The target is a bacterial DUF4267 domain-containing protein. Its binding site brings together two stretches of the chain, each part helix and part loop, and sets a cluster of charged residues beside a nonpolar helical surface.

Target sequence: MSFALSRLMSTATATYGVYALANPRHLGTAVDAKHAEDYDLLAQIFGVRDLAISSFGVTGRSEHTVATAMRIRIICDVGDAVLLSARARDDEARAMVLGVTLGWAALNFLALRLDRRRAKRG

The binder is an antibody Fv, whose heavy and light variable domains start as: VH: QVQLVQSGAEVKKPGASVKVSCKASGYGIILSFIHWVRQAPGQGLEWMGYIFFGNGPTKYAQNFQDRVTMTRDTSISTAYMELSRLRSDDTAVYYCARPDYEYGPVLMHYWGQGTTVTVSS VL: DIVMSQSPSSLSASVGDRVTITCKSSQSLFEEEYDANDLAWYQQKPGKSPKLLIYWADTRASGVPDRFSGSGSGTDFTLTISSLQPEDFATYYCQQHYRGRTFGQGTKLEIK

Predicted starting complex, target first:
């Protein structure tokens, strides 16, 4: 199965997308816990976005499709890092937000890089 | 269930260093801030600092900034606090504490059992 | 650093009494952008680790009885125990989390 690591990461992202739709409160709890409910709609929007991107990463018929989905995912992770850290209430929330979003970006980047190296060798 | 289990009591001489460990169990440790708080005999609580367990950023209280080092080992879910150049007034019980994930990253909801450090000549 | 001052340092009371403990900070703990006061209250019984009671100045932590309440804003904060129970005899600490963390010196609540 080509691009197996990227497809695995896309499956994990899809799982988060479902979680965000079902339990949207987690986003606000991380960013501004006292007003966590103000972020519920944003979390659900993230869930829909993440499901849409990850569907191409999981079921993409070509390596180009899967790689494109991964690149879009990484851009979203970095964008989320910038925007959510600007809204984080305190240093602790900001550190957690940056750690999670940039950590996910790094894992997606590594997965894509390793899959591309394997495809070149094969 | 979140649980913090600390290393055992220590007796040290002035000028030495002590390293206290705090092993965490339960979900969410990678996203947690591990705080260190000490309490001298008959005295109040004194915050020493924290470490973000995920990628290691630290914040130290100004009083300890030149003597404390906080580290963690993600492979064994353990945080460490090392206090150097010990003085007799560093004799205290040292606690680790962390937030409950569901209340956000800021508060100290779960506490370890405490580690007694005695500094005497 | 933000200095936290509690009063009284100690207090004697009987079961059933209403007690009030005050906490003052050297600067405001109110974050207007977030409509929040960055103050918490902890209870510590002898030989035990502290327990979180109140956060954001007025919100009870899970499992904390209704007789505990917090109030105040800015620099002046109050913990109230409406009807004192035998298990409430302990030392109480306020703690700011506006910038770093600072505990008050503590208020020891003793049985009369």
């Amino acid at each position: 199965m080509s691009f197996a690591l990227s497809r695995l990461m896309s499956t994990a992202t899809a799982t988060y997308g479902v979680y965000a739709l079902a339990n949207p409160r987690h986003l606000g709890t991380a960013v501004d816990a006292k007003h966590a409910e103000d972020y519920d709609l944003l979390a659900q929007i993230f869930g829909v976005r993440d499901l849409a991107i990850s569907s191409f990463g999981v079921t993409g018929r070509s390596e180009h499709t899967v790689a494109t989905a991964m690149r879009i995912r990484i851009i979203c992770d970095v964008g989320d890092a910038v925007l959510l850290s600007a809204r984080a209430r305190d240093d602790e929330a900001r550190a957690m937000v940056l750690g999670v979003t940039l950590g996910w970006a790094a894992l997606n980047f590594l997965a894509l890089r390793l899959d591309r190296r394997r495809a070149k060798r094969g | 269930q979140v649980q913090l289990v600390q290393s055992g009591a220590e007796v040290k001489k002035p000028g030495a260093s002590v390293k206290v460990s705090c092993k965490a169990s339960g979900y969410g440790i990678i996203l947690s801030f591990i705080h260190w708080v000490r309490q001298a005999p008959g005295q109040g609580l004194e915050w020493m600092g924290y470490i973000f367990f995920g990628n290691g950023p630290t914040k130290y209280a100004q009083n300890f900034q030149d003597r404390v080092t906080m580290t963690r080992d993600t492979s064994i879910s353990t945080a460490y606090m090392e206090l150097s150049r010990l003085r007799s007034d560093d004799t205290a019980v040292y606690y680790c504490a962390r937030p409950d994930y569901e209340y956000g990253p800021v508060l100290m909801h779960y506490w370890g059992q405490g580690t007694t450090v005695t500094v005497s000549s | 650093d933000i200095v936290m001052s509690q009063s009284p340092s100690s207090l004697s009371a009987s079961v059933g009494d209403r007690v009030t403990i005050t906490c003052k900070s050297s600067q405001s703990l109110f974050e207007e952008e977030y409509d929040a006061n960055d103050l918490a209250w902890y209870q510590q019984k002898p030989g035990k680790s502290p327990k979180l009671l109140i956060y954001w100045a007025d919100t009870r932590a899970s499992g904390v009885p209704d007789r505990f309440s917090g109030s105040g804003s800015g620099t002046d904060f109050t913990l109230t125990i409406s009807s004192l129970q035998p298990e409430d005899f302990a030392t109480y600490y306020c703690q700011q989390h506006y910038r770093g963390r600072t505990f008050g010196q503590g208020t020891k609540l003793e049985i009369k």

Residues are numbered sequentially along each chain, not by an antibody numbering scheme. All structures and effects on binding described here are computed, and none has been tested by experiment.

In the starting model, the heavy chain mainly faces the target helix bearing Asp91, Glu92 and Met96, while the light chain covers the loops around target Lys34 and Arg89. Each mutant is built on and compared with the parent sequence, meaning the best design up to that point.

Q: What is the predicted effect on binding of heavy-chain Y103P, in CDR-H3?

A: Negative. The tyrosine only grazes target Thr29 and Ala33, yet with proline the complex cannot be modeled with confidence. Such light contacts do not explain the loss, though proline restricts the backbone and may distort the loop. Tyrosine stays.

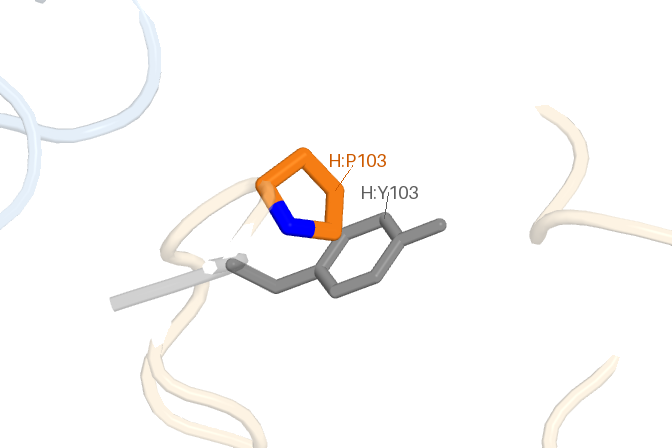
Heavy-chain Y103P is laid onto the parent's pose, with the old side chain gray and the new one orange; target residues, blue in close-ups, are too distant to be drawn here. In every panel, a dashed line is a polar contact in that particular model; the text goes by what most predictions agree on, which may be fewer bonds.

Q: How would binding shift if the binder took on heavy-chain V106S, also in CDR-H3?

A: It would probably strengthen a great deal. Valine sits at the edge of contact with target Asp90 and Glu92, whereas serine hydrogen-bonds to Asp90. A small hydroxyl group likely suits these acidic neighbors better than a branched hydrocarbon. Elsewhere, heavy-chain Tyr101 settles against target Met96 and light-chain Tyr34 against target Ala88, while light-chain Glu31 loses its salt bridge to target Arg89. This mutant becomes the parent sequence.

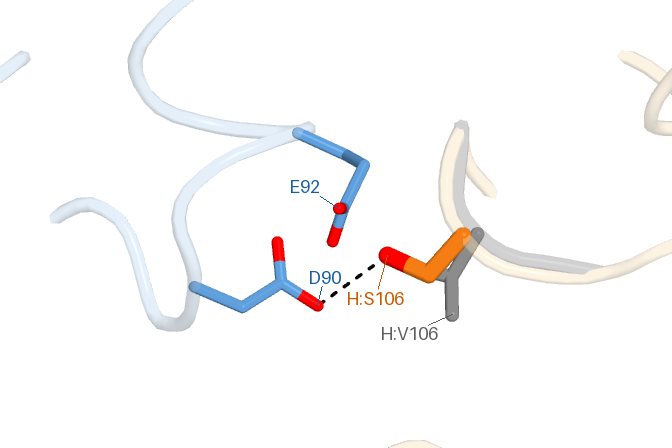
Heavy-chain V106S is shown with target Asp90 and Glu92.

Q: Can you tell whether heavy-chain Y50D, in CDR-H2, improves or worsens binding?

A: It is predicted to worsen it greatly. The tyrosine both rests against target Glu92 and hydrogen-bonds to it, and the mutant yields no reliable binding arrangement. Aspartate presumably gives up both interactions while bringing a negative charge toward an acidic patch. The edit is dropped.

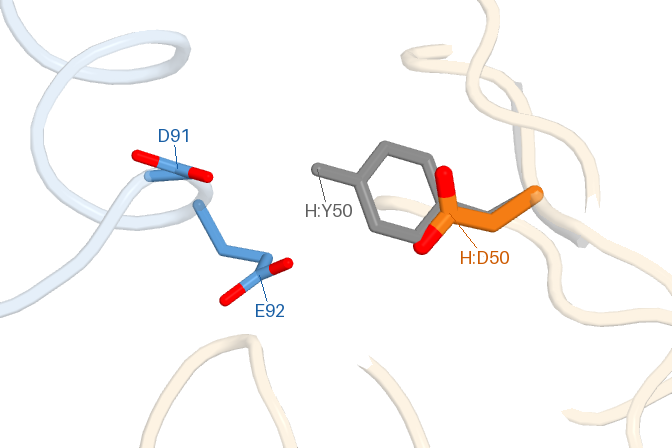
Heavy-chain Y50D is laid onto the parent's pose beside target Asp91 and Glu92.

Q: Does heavy-chain G104W, in CDR-H3, leave binding intact?

A: No, it severely impairs predicted binding. The glycine lies just within reach of target Thr29 and Ala33, and with tryptophan the binder's placement becomes uncertain. There may be no room for a large ring, or the loop may need a backbone shape that glycine adopts most easily. Glycine is kept.

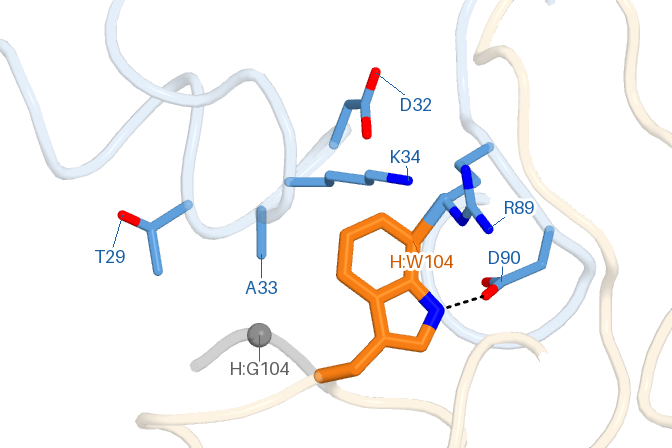
Heavy-chain G104W is shown with target residues including Thr29, Ala33, Arg89 and Asp90.

Q: The mutant with light-chain Y34D, in CDR-L1, and the parent sequence bind about equally. True or false?

A: False; the mutant is expected to bind far worse. The tyrosine spans both target loops, lying against Asp32, Ala88 and Arg89. Its side chain hydrogen-bonds to the backbone of target Arg87 and Ala88, and its own backbone bonds to target His35. Aspartate gives no trustworthy model of the complex, plausibly because a short, charged group cannot replace the ring's broad surface. The parent sequence stands.

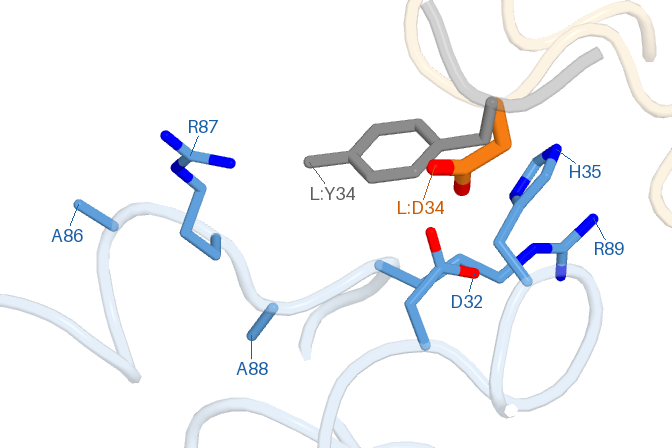
Light-chain Y34D is shown with target Asp32, His35 and Ala86 through Arg89.

Q: Relative to the parent sequence, is the mutant with heavy-chain Y101L, in CDR-H3, a tighter or a looser binder?

A: Tighter, by prediction. Tyrosine presses against target Met96, while leucine only brushes Met96 and Thr29. Leucine is a reasonable nonpolar neighbor for methionine, but the contacts do not account for the gain. The edit is carried forward.

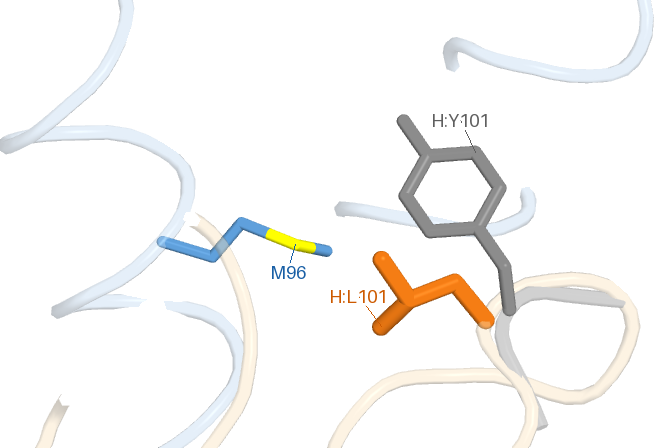
Heavy-chain Y101L is shown with target Met96.

Q: What does light-chain E31H, in CDR-L1, do to predicted binding?

A: Positive. The glutamate's salt bridge to target Arg89 is already gone in the parent sequence, and both glutamate and histidine make only marginal contact with that arginine. The contacts therefore offer no explanation, although shedding a negative charge from an acidic loop may help at a site with several carboxylates. Histidine joins the parent sequence.

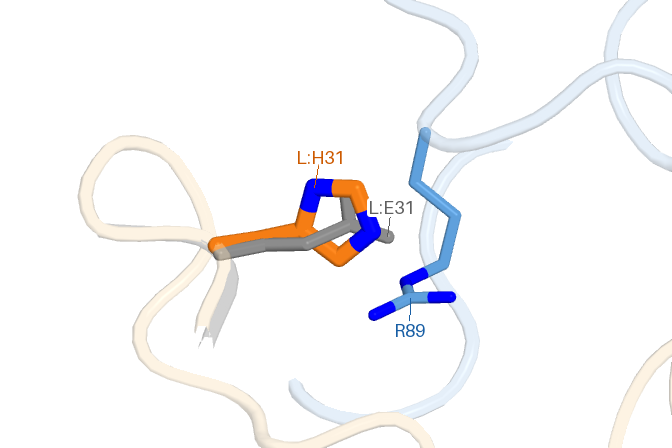
Light-chain E31H is shown with target Arg89.

Q: How would binding shift with heavy-chain P105L, in CDR-H3?

A: It would likely weaken sharply. Proline nestles against target Glu92, Ala93 and Met96; leucine keeps Glu92 and Met96 but loses Ala93. The compact ring probably fits this helical surface and steadies the loop in a way that a flexible hydrophobic side chain cannot. Proline remains.

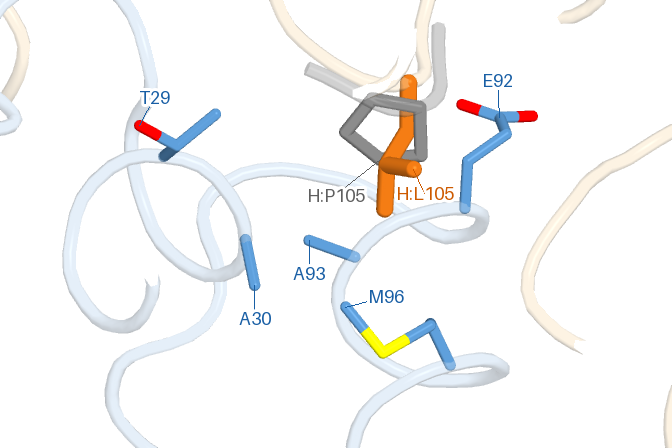
Heavy-chain P105L is shown with target Thr29, Ala30, Glu92, Ala93 and Met96.

Q: Does light-chain A36D, in CDR-L1, improve or worsen binding?

A: It worsens predicted binding by a wide margin. Alanine lightly touches target Lys34 and Arg89. Aspartate sits against Lys34 and forms a salt bridge with Arg89, but neighboring light-chain Asp35 loses its backbone hydrogen bond to Lys34. The new salt bridge may not repay the cost of disturbing the loop and crowding more negative charge near light-chain Asp35 and Asp38. Alanine is retained.

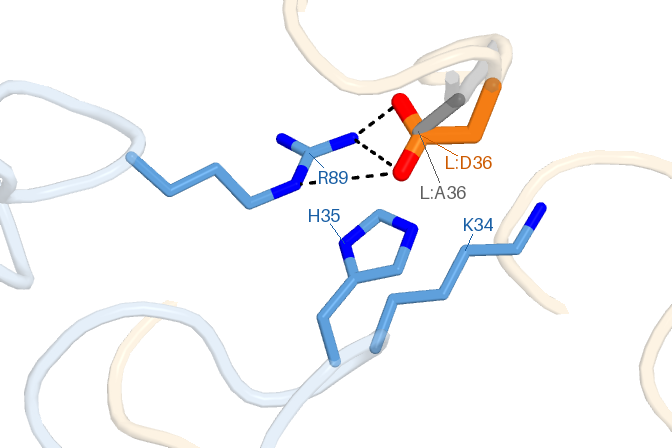
Light-chain A36D is shown with target Lys34, His35 and Arg89.

Q: Does light-chain R101L, in CDR-L3, leave binding intact?

A: No, modeled binding suffers badly. Arginine forms a salt bridge with target Glu92, whereas leucine finds no lasting contact, and heavy-chain Tyr50 also loses its hydrogen bond and packing with Glu92. Heavy-chain Leu31, Phe52 and Leu101 gain contacts with target Val100, Ala95 and Met96, respectively, but these apparently cannot make up for depriving Glu92 of its polar partners. The edit is set aside.

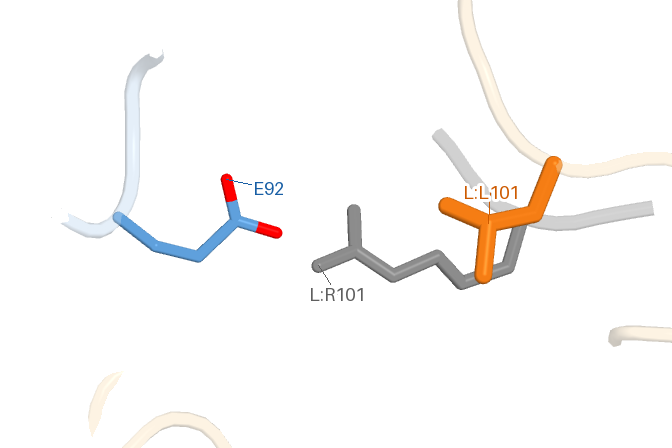
Light-chain R101L is shown with target Glu92.

Q: The light-chain Y34F mutant and the parent sequence bind about equally. True or false?

A: True, they are predicted to bind about equally. Phenylalanine lacks the hydroxyl that bonds to the backbone of target Arg87 and Ala88. It still lies against target Asp32, Ala88 and Arg89, adds packing with Arg87, and keeps the backbone hydrogen bond to His35. Taken with Y34D, this suggests that the ring matters more than the hydroxyl at this CDR-L1 position. With no clear gain, tyrosine stays.

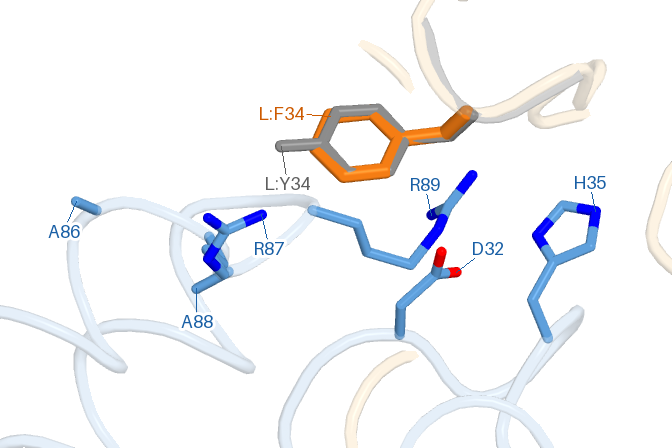
Light-chain Y34F is shown with target Asp32, His35 and Ala86 through Arg89.

Q: Is the mutant with light-chain W56Q, in CDR-L2, a tighter or a looser binder than the parent sequence?

A: Much looser, according to the prediction. Tryptophan covers target Ala33 and Lys34, while glutamine holds on to Lys34 alone. A broad aromatic face likely shields the alanine methyl and the lysine's hydrocarbon stem better than a narrow, polar side chain. The parent sequence is unchanged.

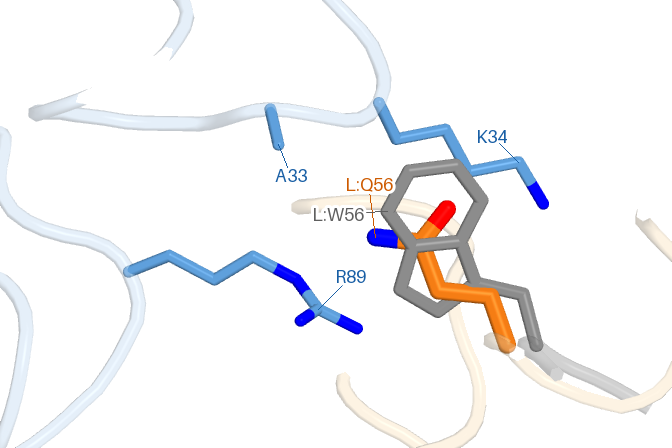
Light-chain W56Q is shown with target Ala33, Lys34 and Arg89.

Q: What is the computed effect of light-chain R101Y on binding?

A: Negative. Tyrosine leans on target Glu92 and hydrogen-bonds to it, replacing the arginine's salt bridge. The setback is smaller than with leucine, which suggests that a neutral hydrogen-bond donor does part of the job of a positive charge. Arginine is kept.

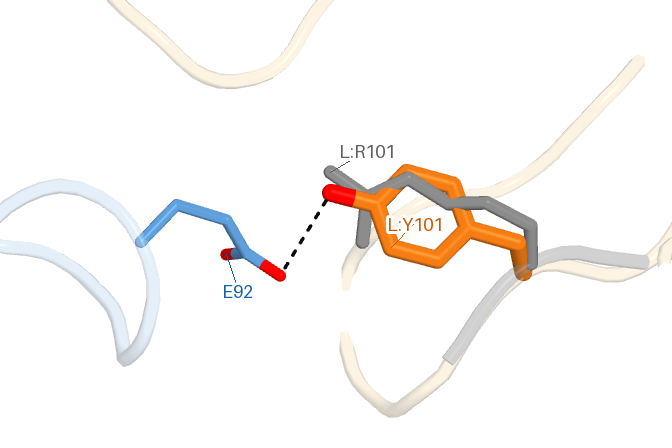
Light-chain R101Y is shown with target Glu92.

Q: How would binding shift if the binder took on light-chain R101T?

A: It is expected to weaken greatly. Threonine scarcely reaches target Glu92, so the salt bridge goes, and the hydrogen bond from heavy-chain Tyr50 to Glu92 disappears too. Polarity alone seems insufficient: the leucine, tyrosine and threonine mutants together point to a need for both reach and charge. This edit is also dropped.

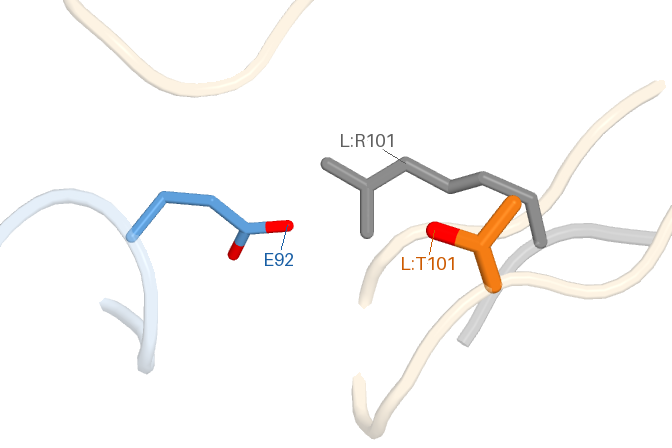
Light-chain R101T is shown with target Glu92.

Q: Can you tell whether heavy-chain F33S, in CDR-H1, improves or worsens binding?

A: It worsens it in the model. Phenylalanine lies against target Glu92 and Ala95, while serine only skims Glu92, and heavy-chain Tyr50 again loses its hydrogen bond. Heavy-chain Leu31, Phe52 and Leu101 pick up contacts with target Val100, Ala95 and Met96 without offsetting the loss. The ring may help hold Glu92 and its partners in position. Phenylalanine stays.

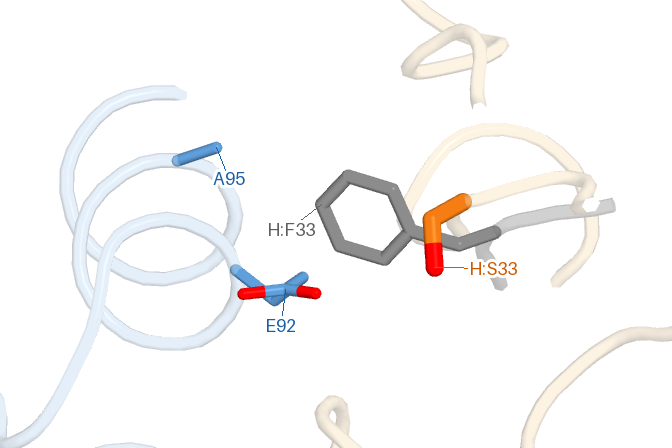
Heavy-chain F33S is shown with target Glu92 and Ala95.

Q: Does heavy-chain G54L, in CDR-H2, leave binding intact?

A: Yes, and it is predicted to improve it. Glycine has no consistent contact with the target, whereas leucine reaches target Gly99 and Val100. Heavy-chain Phe52 also gains packing with target Ala95, and heavy-chain Lys59 adds a salt bridge to target Glu92. Leucine probably helps by covering a nonpolar part of the helix and seating the loop more closely. This mutant becomes the parent sequence.

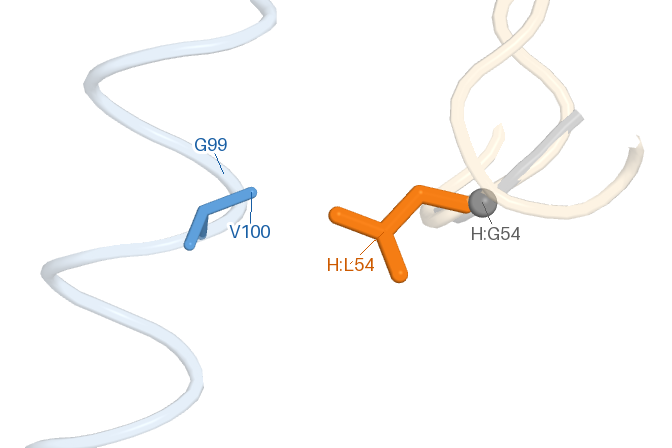
Heavy-chain G54L is shown with target Gly99 and Val100.

Q: The heavy-chain G104L mutant and the parent sequence bind about equally. True or false?

A: False; predicted binding is far worse. Where glycine just brushes target Thr29 and Ala33, leucine presses on Ala33, but neighboring heavy-chain Pro105 loses its packing against target Glu92, Ala93 and Met96. Together with G104W, this suggests that bulk here pushes CDR-H3 out of place. Glycine is retained.

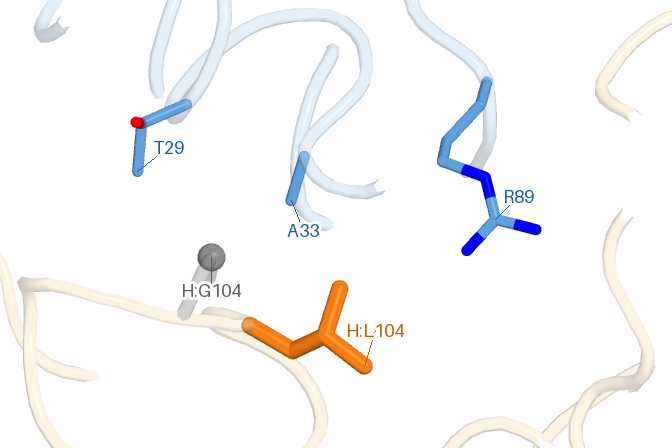
Heavy-chain G104L is shown with target Thr29, Ala33 and Arg89.

The best design overall carries heavy-chain G54L+Y101L+V106S and light-chain E31H. It is predicted to bind far better than the starting design, and its interface is modeled with confidence.

Final sequence: VH: QVQLVQSGAEVKKPGASVKVSCKASGYGIILSFIHWVRQAPGQGLEWMGYIFFLNGPTKYAQNFQDRVTMTRDTSISTAYMELSRLRSDDTAVYYCARPDLEYGPSLMHYWGQGTTVTVSS VL: DIVMSQSPSSLSASVGDRVTITCKSSQSLFHEEYDANDLAWYQQKPGKSPKLLIYWADTRASGVPDRFSGSGSGTDFTLTISSLQPEDFATYYCQQHYRGRTFGQGTKLEIK

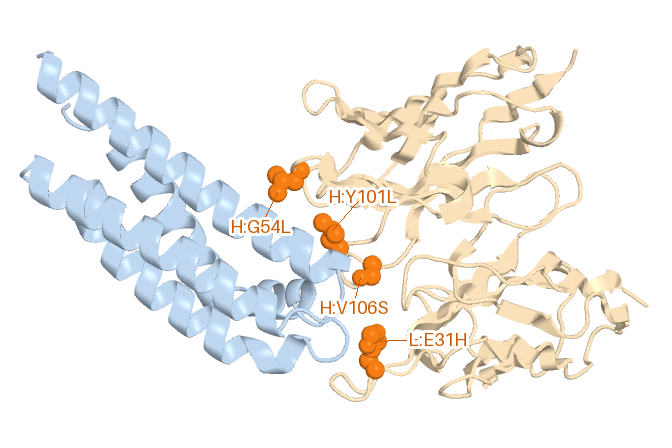
The whole final complex is shown with the target pale blue, the binder pale orange and the side chains that differ from the start as orange spheres.

The predictions favor a binder that gives the target's acidic patch well-placed partners. Target Glu92 is central, met by positive charges from light-chain Arg101 and heavy-chain Lys59, a hydrogen bond from heavy-chain Tyr50, and the ring of heavy-chain Phe33. The same lysine pairs with target Asp91, and a small donor, heavy-chain Ser106, suits target Asp90. Along the helix from target Ala93 to Val100, the favored partners are nonpolar: heavy-chain Pro105, Phe52 and Leu54.

On the target's loops, the models favor aromatic surfaces, with tyrosine or phenylalanine at light-chain position 34 and tryptophan at 56. Light-chain Asp38 pairs with target Arg89, and the backbone of light-chain Asp35 bonds to target Lys34. Heavy-chain Leu101 and light-chain His31 are also preferred, for reasons the contacts leave open.

The predictions argue against bulk at heavy-chain Gly104, proline at heavy-chain position 103, and leucine in place of heavy-chain Pro105. They also disfavor aspartate at heavy-chain position 50 or light-chain positions 34 and 36, and edits that strip target Glu92 of its partners, even when new contacts appear elsewhere.